Designing a helical minibinder against a streptococcal cytoplasmic protein

A phenylalanine in a loop is the most distinctive residue of the site considered here, which lies on a cytoplasmic protein from Streptococcus and otherwise consists largely of strands and neighbouring loops. The starting design is an 82-residue minibinder that meets this surface with its first and third helices. All structures and effects on binding described below are computed, and none is measured.

The target sequence is: MELKDFELNPEFVGKAVYQGVERAPRQVNGKPGTYTRHVLVNEKHGIFHVITPTLNKAFEFGQEVEIDGDCSFYEDYFYGRDVSPSMNVFAVGLKLVGGK

The starting binder sequence is: NNPGDSPEEARRRREARWQLREIGKALRRLKREGMKEKSDEALRHLAIAEKLLRFDLPLAEEAVRFLVRIVIEILKEYRASQ

Modelled complex:
Amino acid sequence: MELKDFELNPEFVGKAVYQGVERAPRQVNGKPGTYTRHVLVNEKHGIFHVITPTLNKAFEFGQEVEIDGDCSFYEDYFYGRDVSPSMNVFAVGLKLVGGK
Amino acid sequence: NNPGDSPEEARRRREARWQLREIGKALRRLKREGMKEKSDEALRHLAIAEKLLRFDLPLAEEAVRFLVRIVIEILKEYRASQ
């Protein structure tokens, strides 16, 4: 059993509007890699962050997006308050609502 | 600094402050993108919400939710203009 088997229903996160990117951690749950911190907004969660492995696609300011694949809560206890809003999500991917 | 906050109240206040900071960043971006008048009006409401955070946490949290809706409305107008 993994130490942290947090699985989050993507529907809980919901659709959100893309704001941009912010500085990403160099590792997630102890795994080094190349990550992107996506900044999103919706009514349910306010402004929040979704961290993914860096994707081969880019999103534009104002586009509607949703989680693509598995996601979980995670704690960013090494970044302090400025990089960790009330909801911190790690997801395998992110996609435009409607598949584009 | 709010004497008398429980640990949970302190967390809620930090989270609301974080949301207001992020709302401000979003509104300033929208202003640069051409939504100046609506963004400036919302920024004035943001300043009021920041003051409320010192004196009335539940009302400040309500103001945060209102401002999030306003940001989303301005974003929709911005997107429609593209």

In the first helix, binder W18 lies against target H49, V83 and P85, binder Q19 hydrogen-bonds to the backbone of target I47, and binder R29, L30 and E33 gather around the phenylalanine, F61. The third helix runs past target G46, V41 and V17 and also reaches F61. Each variant is made from the current lead, initially the starting design, and compared with it. All mutations are in the binder.

The binder bearing A26N and R29F, both in the first helix, is predicted to stick to the target far worse than the current lead. N26 forms a hydrogen bond with target Q19, which the alanine only grazes, and F29 rests on target F61 as the arginine does. These contacts do not explain the loss, and neither mutation can be singled out.

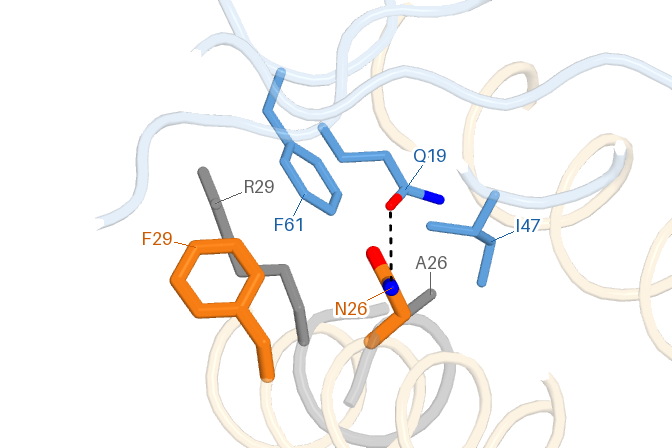
R29F and A26N are shown near target Q19, I47 and F61, with old side chains in gray, new ones in orange and target residues in blue. The close-ups each come from a single predicted structure, whose polar contacts are dashed; the discussion ignores those that don't recur across predictions.

The predicted affinity conferred by Q19H trails that of the current lead by a wide margin. Histidine still lies against target I47 but lacks the glutamine's hydrogen bond to its backbone. A backbone partner has little freedom to move, so the bond probably depends on the reach and orientation of the glutamine amide.

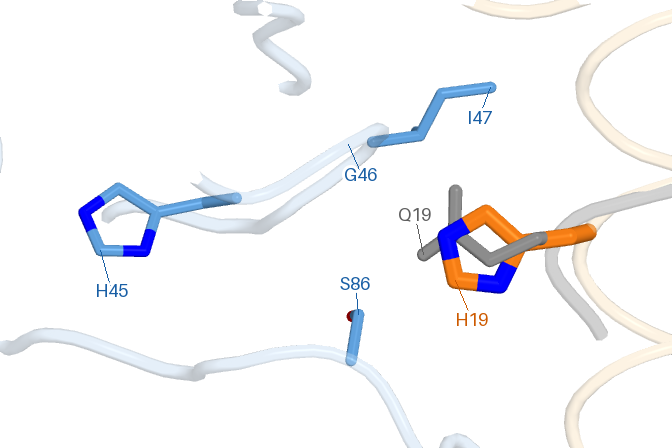
Q19H is shown with target H45, G46, I47 and S86.

Q19R yields a binder that, compared to the current lead, is expected to grip the target far less firmly. The modelled complex is too uncertain for its contacts to be read. Arginine can donate hydrogen bonds, but it is longer than glutamine and charged, and may not fit beside target I47.

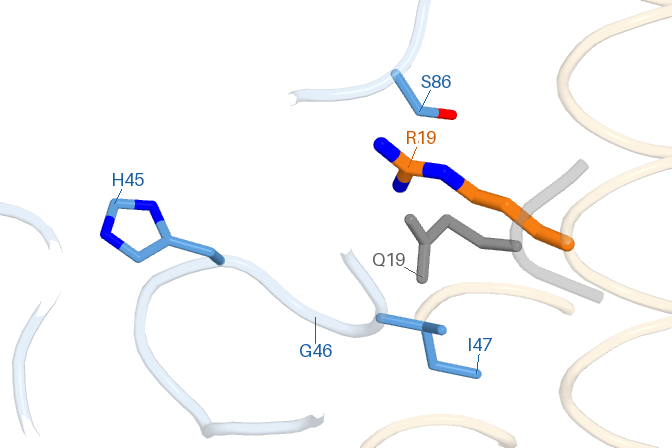
Q19R is shown with target H45, G46, I47 and S86.

For the variant combining Q19W with R79S in the third helix, computed affinity falls steeply, and no reliable binding arrangement emerges. Tryptophan replaces the amide that bonds to target I47 with a bulky ring system, while serine cannot reproduce the arginine's salt bridge to target E60. Either change could be responsible.

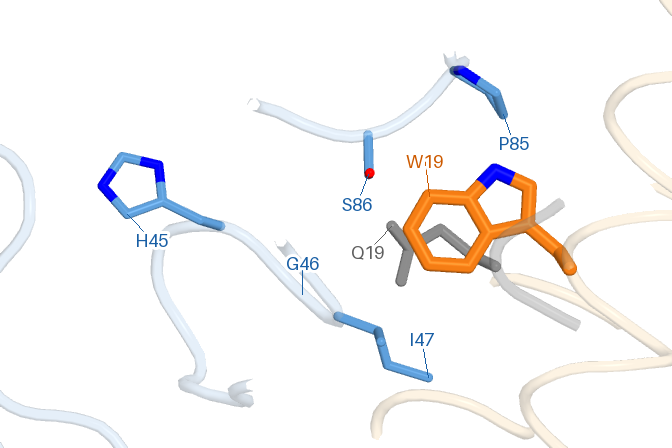
Q19W is shown with target H45, G46, I47, P85 and S86.

What R17E and R29Y together do to predicted binding is leave it about as is, so neither is kept. Position 17, in the first helix, has no lasting contact with the target in either form, and Y29 takes the arginine's place against target F61. Nearby contacts shift, with binder L30 and L75 leaving F61 and binder A26 and L75 meeting target Q19. A positive charge at position 29 thus appears dispensable, at least in this pairing.

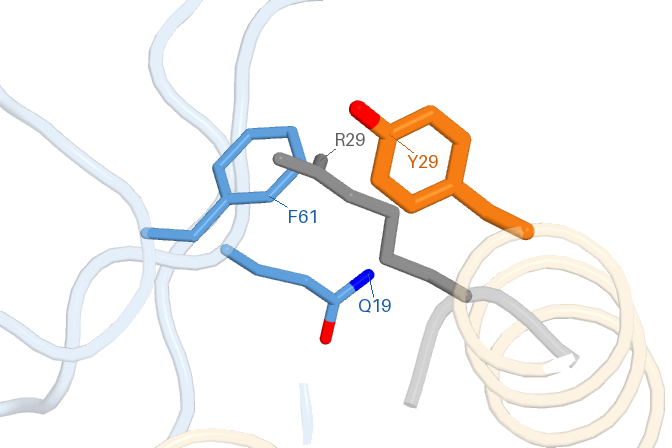
R29Y is shown with target Q19 and F61.

The binder bearing I23F and I72Y greatly underperforms the current lead in the predictions, and its placement on the target is uncertain. In the lead, I23 of the first helix only brushes target I47, while I72 of the third sits against target V41, N42 and E43. Aromatic rings may crowd these positions, although the two effects cannot be separated.

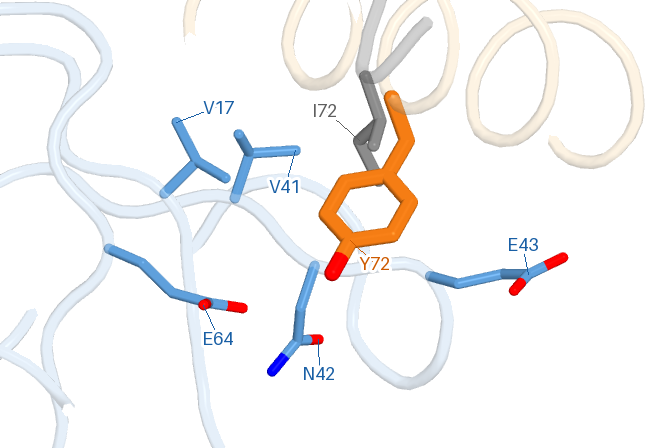
I72Y is shown with target V17, V41, N42, E43 and E64.

With E15K and E22M in the first helix, the binder is predicted to stick to the target better, and this variant becomes the current lead. The original binder E22 lies close to the target's own E22, where like charges repel. Methionine removes that conflict and offers a nonpolar side chain to target I47. K15 touches target P85 where the glutamate touches S86, and binder W18 trades target V83 for S86. Relief of repulsion is a plausible cause, but the gain belongs to the pair.

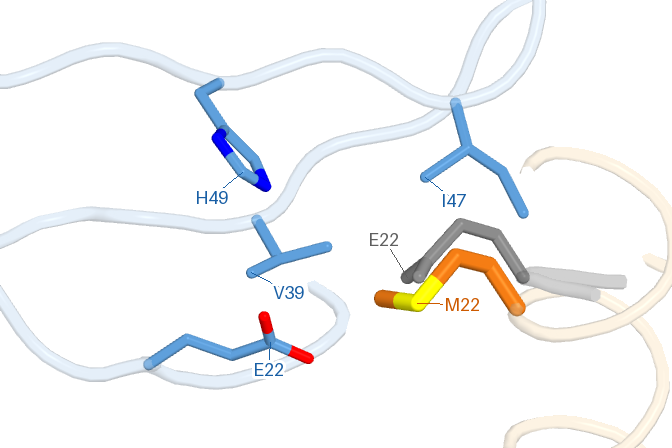
E22M is shown with target E22, V39, I47 and H49.

The computed affinity conferred by Q19M falls far short of the current lead's. In this lead, the glutamine hydrogen-bonds to target S86 as well as to the I47 backbone. Methionine is similar in size and lies against target G46 and I47, but makes neither bond, which suggests that filling the space is not enough.

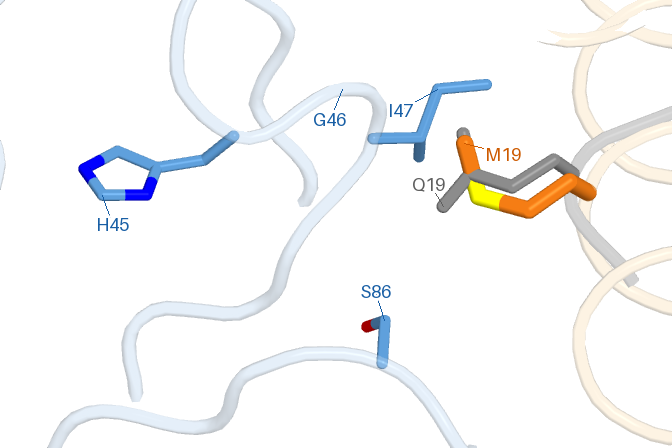
Q19M is shown with target H45, G46, I47 and S86.

R14Y with Y78F yields a binder expected to grip the target more firmly, and both mutations are carried forward. At the edge of the first helix's contact area, R14 only skims target D82 and P85, whereas tyrosine settles against P85, a favorable pairing of aromatic and proline rings. In the third helix, F78 keeps the tyrosine's contact with target F61 without its hydroxyl. Binder W18 and R21 also gain hydrogen bonds to the backbone of target R81. The share owed to each mutation is unknown.

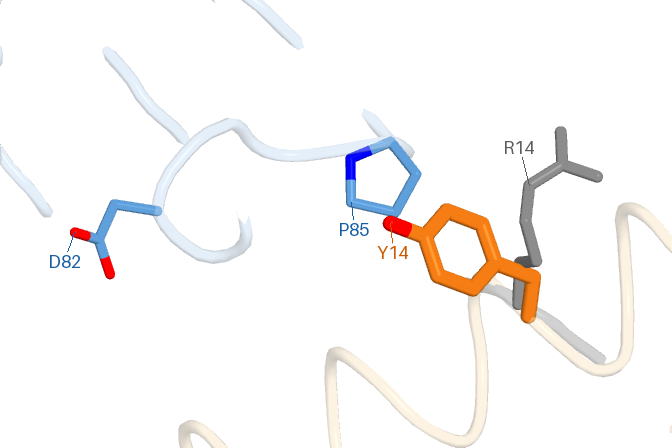
R14Y is shown with target D82 and P85.

For the L43F variant, predicted affinity stays roughly level, and the lead is unchanged. This position lies in the second helix, where neither side chain holds a contact with the target. Binder R21 loses its contacts with target R81, suggesting that they contribute little overall.

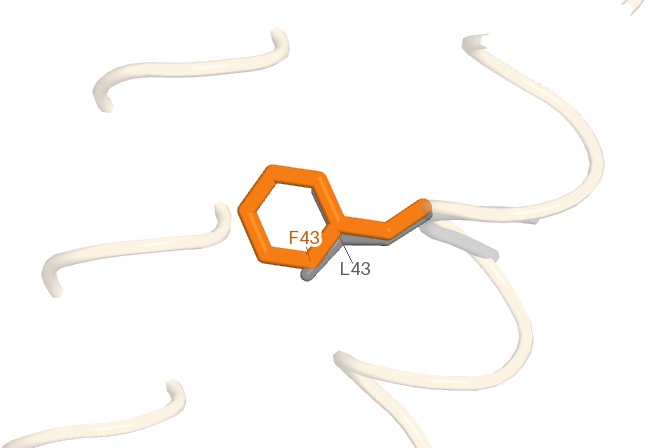
L43F is shown with no target residue near enough to be drawn.

What Q19R does to modelled binding, now in a lead carrying the accepted mutations, is weaken it severely. Again the complex cannot be placed with confidence. The gains elsewhere apparently do not compensate for replacing the glutamine that bonds to target I47 and S86.

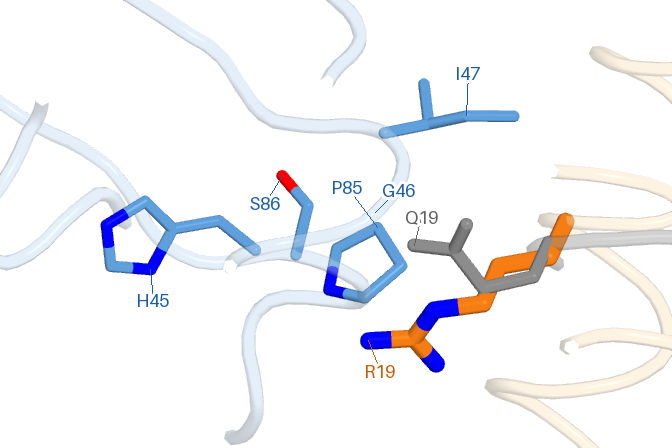
Q19R is shown with target H45, G46, I47, P85 and S86.

The binder bearing I72L outperforms the current lead in the predictions and replaces it. Leucine retains the contacts with target V41, N42 and E43 and additionally reaches V17. Binder R69 gains a salt bridge to target E43 and binder F78 meets target G62, although binder W18 loses its bond to the R81 backbone. Leucine has the same volume as isoleucine but branches farther from the main chain, so the benefit probably comes from a better-fitting shape.

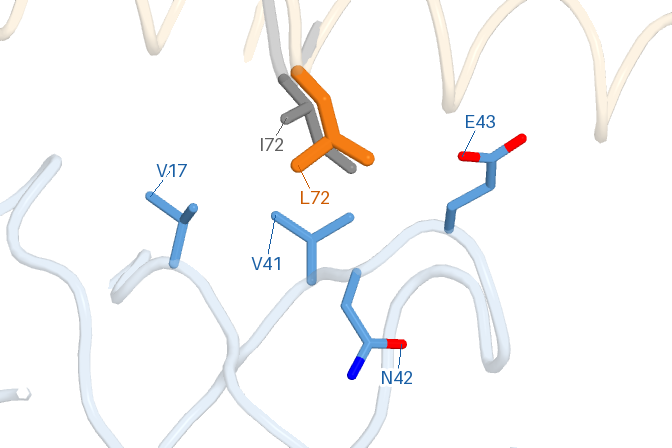
I72L is shown with target V17, V41, N42 and E43.

With Q19N and L75I, the binder is predicted to stick to the target much worse than the current lead. Asparagine keeps the amide but is one carbon shorter, and it touches target I47 without bonding to the backbone. In the third helix, I75 contacts target V17 and F61 as leucine does, but binder F78 loses target F61 and G62. The missing bond fits the other results at position 19, though L75I may also contribute.

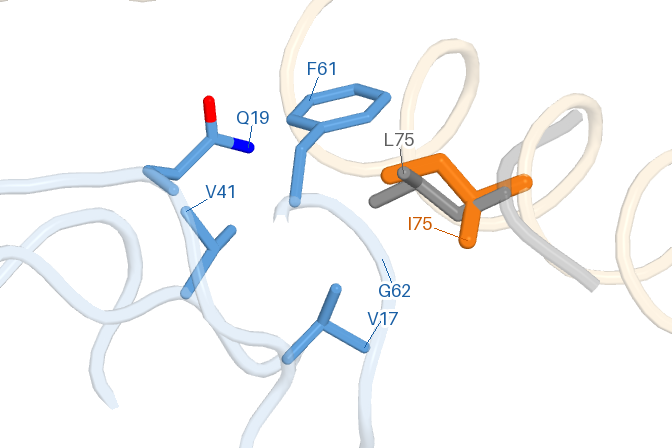
L75I is shown with target V17, Q19, V41, F61 and G62.

The expected affinity conferred by M22L and R79K lies well below that of the current lead. Leucine still touches target I47, but binder W18 no longer does. In this lead R79 hydrogen-bonds to the backbone of target G62, and lysine keeps the contact without the bond. Both mutations are conservative, so shape or hydrogen-bond geometry may matter at one or both positions.

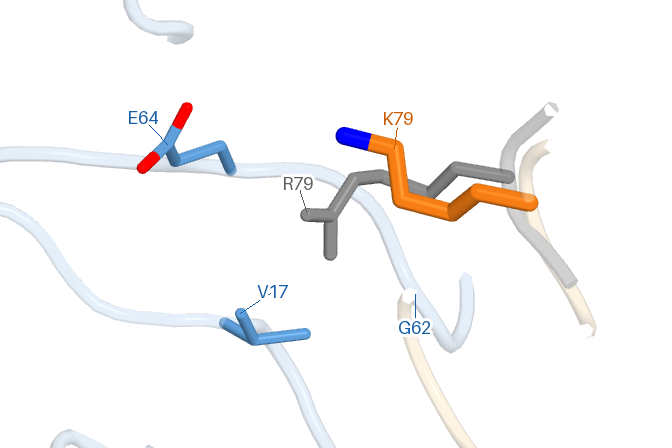
R79K is shown with target V17, G62 and E64.

V68N, in the third helix, yields a binder predicted to grip the target far less firmly. Valine rests on target G46, whereas asparagine makes only glancing contact with V41, G46 and I47, and binder L72 loses target V17. Glycine has no side chain and allows close approach, which probably suits a compact nonpolar group better than an amide without a partner.

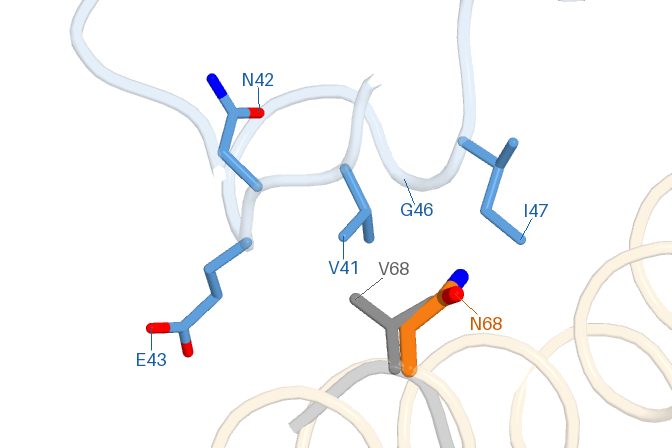
V68N is shown with target V41, N42, E43, G46 and I47.

For the R29E variant, computed affinity drops sharply. Glutamate still lies against target F61, so the contacts alone do not account for the result. Since tyrosine appears tolerated here, the likelier cause is the added negative charge, which may be unwelcome near the aromatic ring, the adjacent target E60 or binder E33.

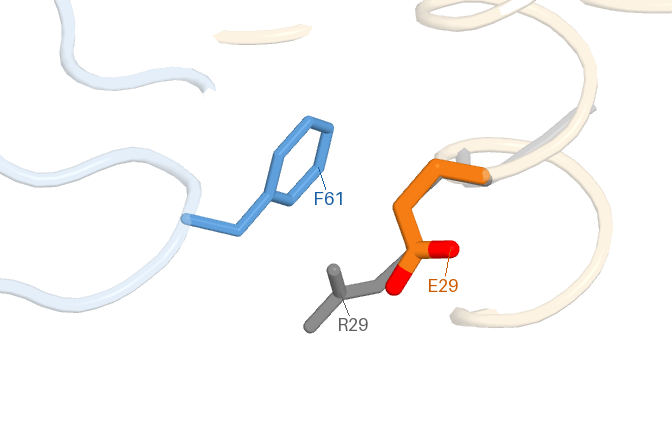
R29E is shown with target F61.

What L75Q does to predicted binding is weaken it. Glutamine maintains the contacts with target V17 and F61 and adds a hydrogen bond to target Q19, while binder F78 loses target G62. The new bond apparently does not repay the cost of placing a polar group between nonpolar residues.

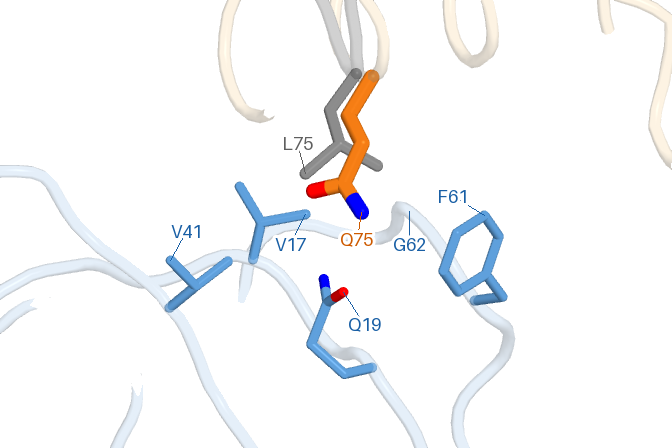
L75Q is shown with target V17, Q19, V41, F61 and G62.

The best design overall carries R14Y, E15K, E22M, I72L and Y78F. It is predicted to bind far better than the starting design, and its interface is modelled with confidence.

Its sequence is: NNPGDSPEEARRRYKARWQLRMIGKALRRLKREGMKEKSDEALRHLAIAEKLLRFDLPLAEEAVRFLVRIVLEILKEFRASQ

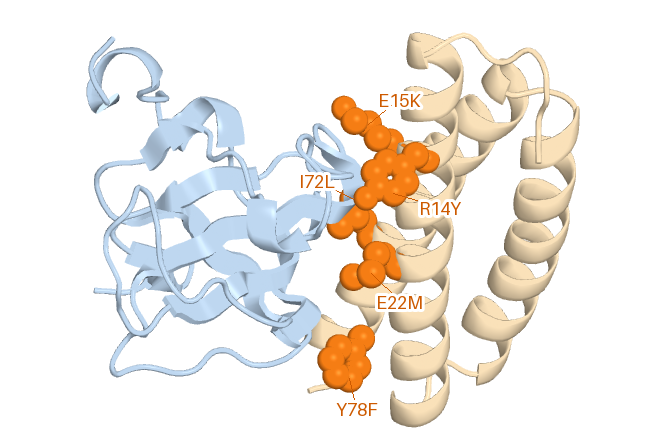
The final complex is shown with the target in pale blue, the binder in pale orange and the side chains that differ from the start as orange spheres.

The predictions favor a binder that combines a precisely placed hydrogen bond with closely fitted nonpolar contacts. The clearest preference is for glutamine at binder position 19, bonded to the backbone of target I47. In the third helix they favor a small nonpolar valine at 68 over target G46, leucine at 72 against target V17 and V41, and leucine at 75 between target V17 and F61. Paired mutations give less direct support to methionine at 22 beside target I47, tyrosine at 14 and lysine at 15 near target P85, phenylalanine at 78 on target F61, and arginine at 79 bonded to the G62 backbone. Binder W18 and the salt bridges from binder K25 and R69 to target E22 and E43 complete the interface, but are untested by mutation. The predictions argue against replacing binder Q19, introducing polar amides at 68 or 75, and placing an acid at 29 or, more tentatively, at 22 facing target E22.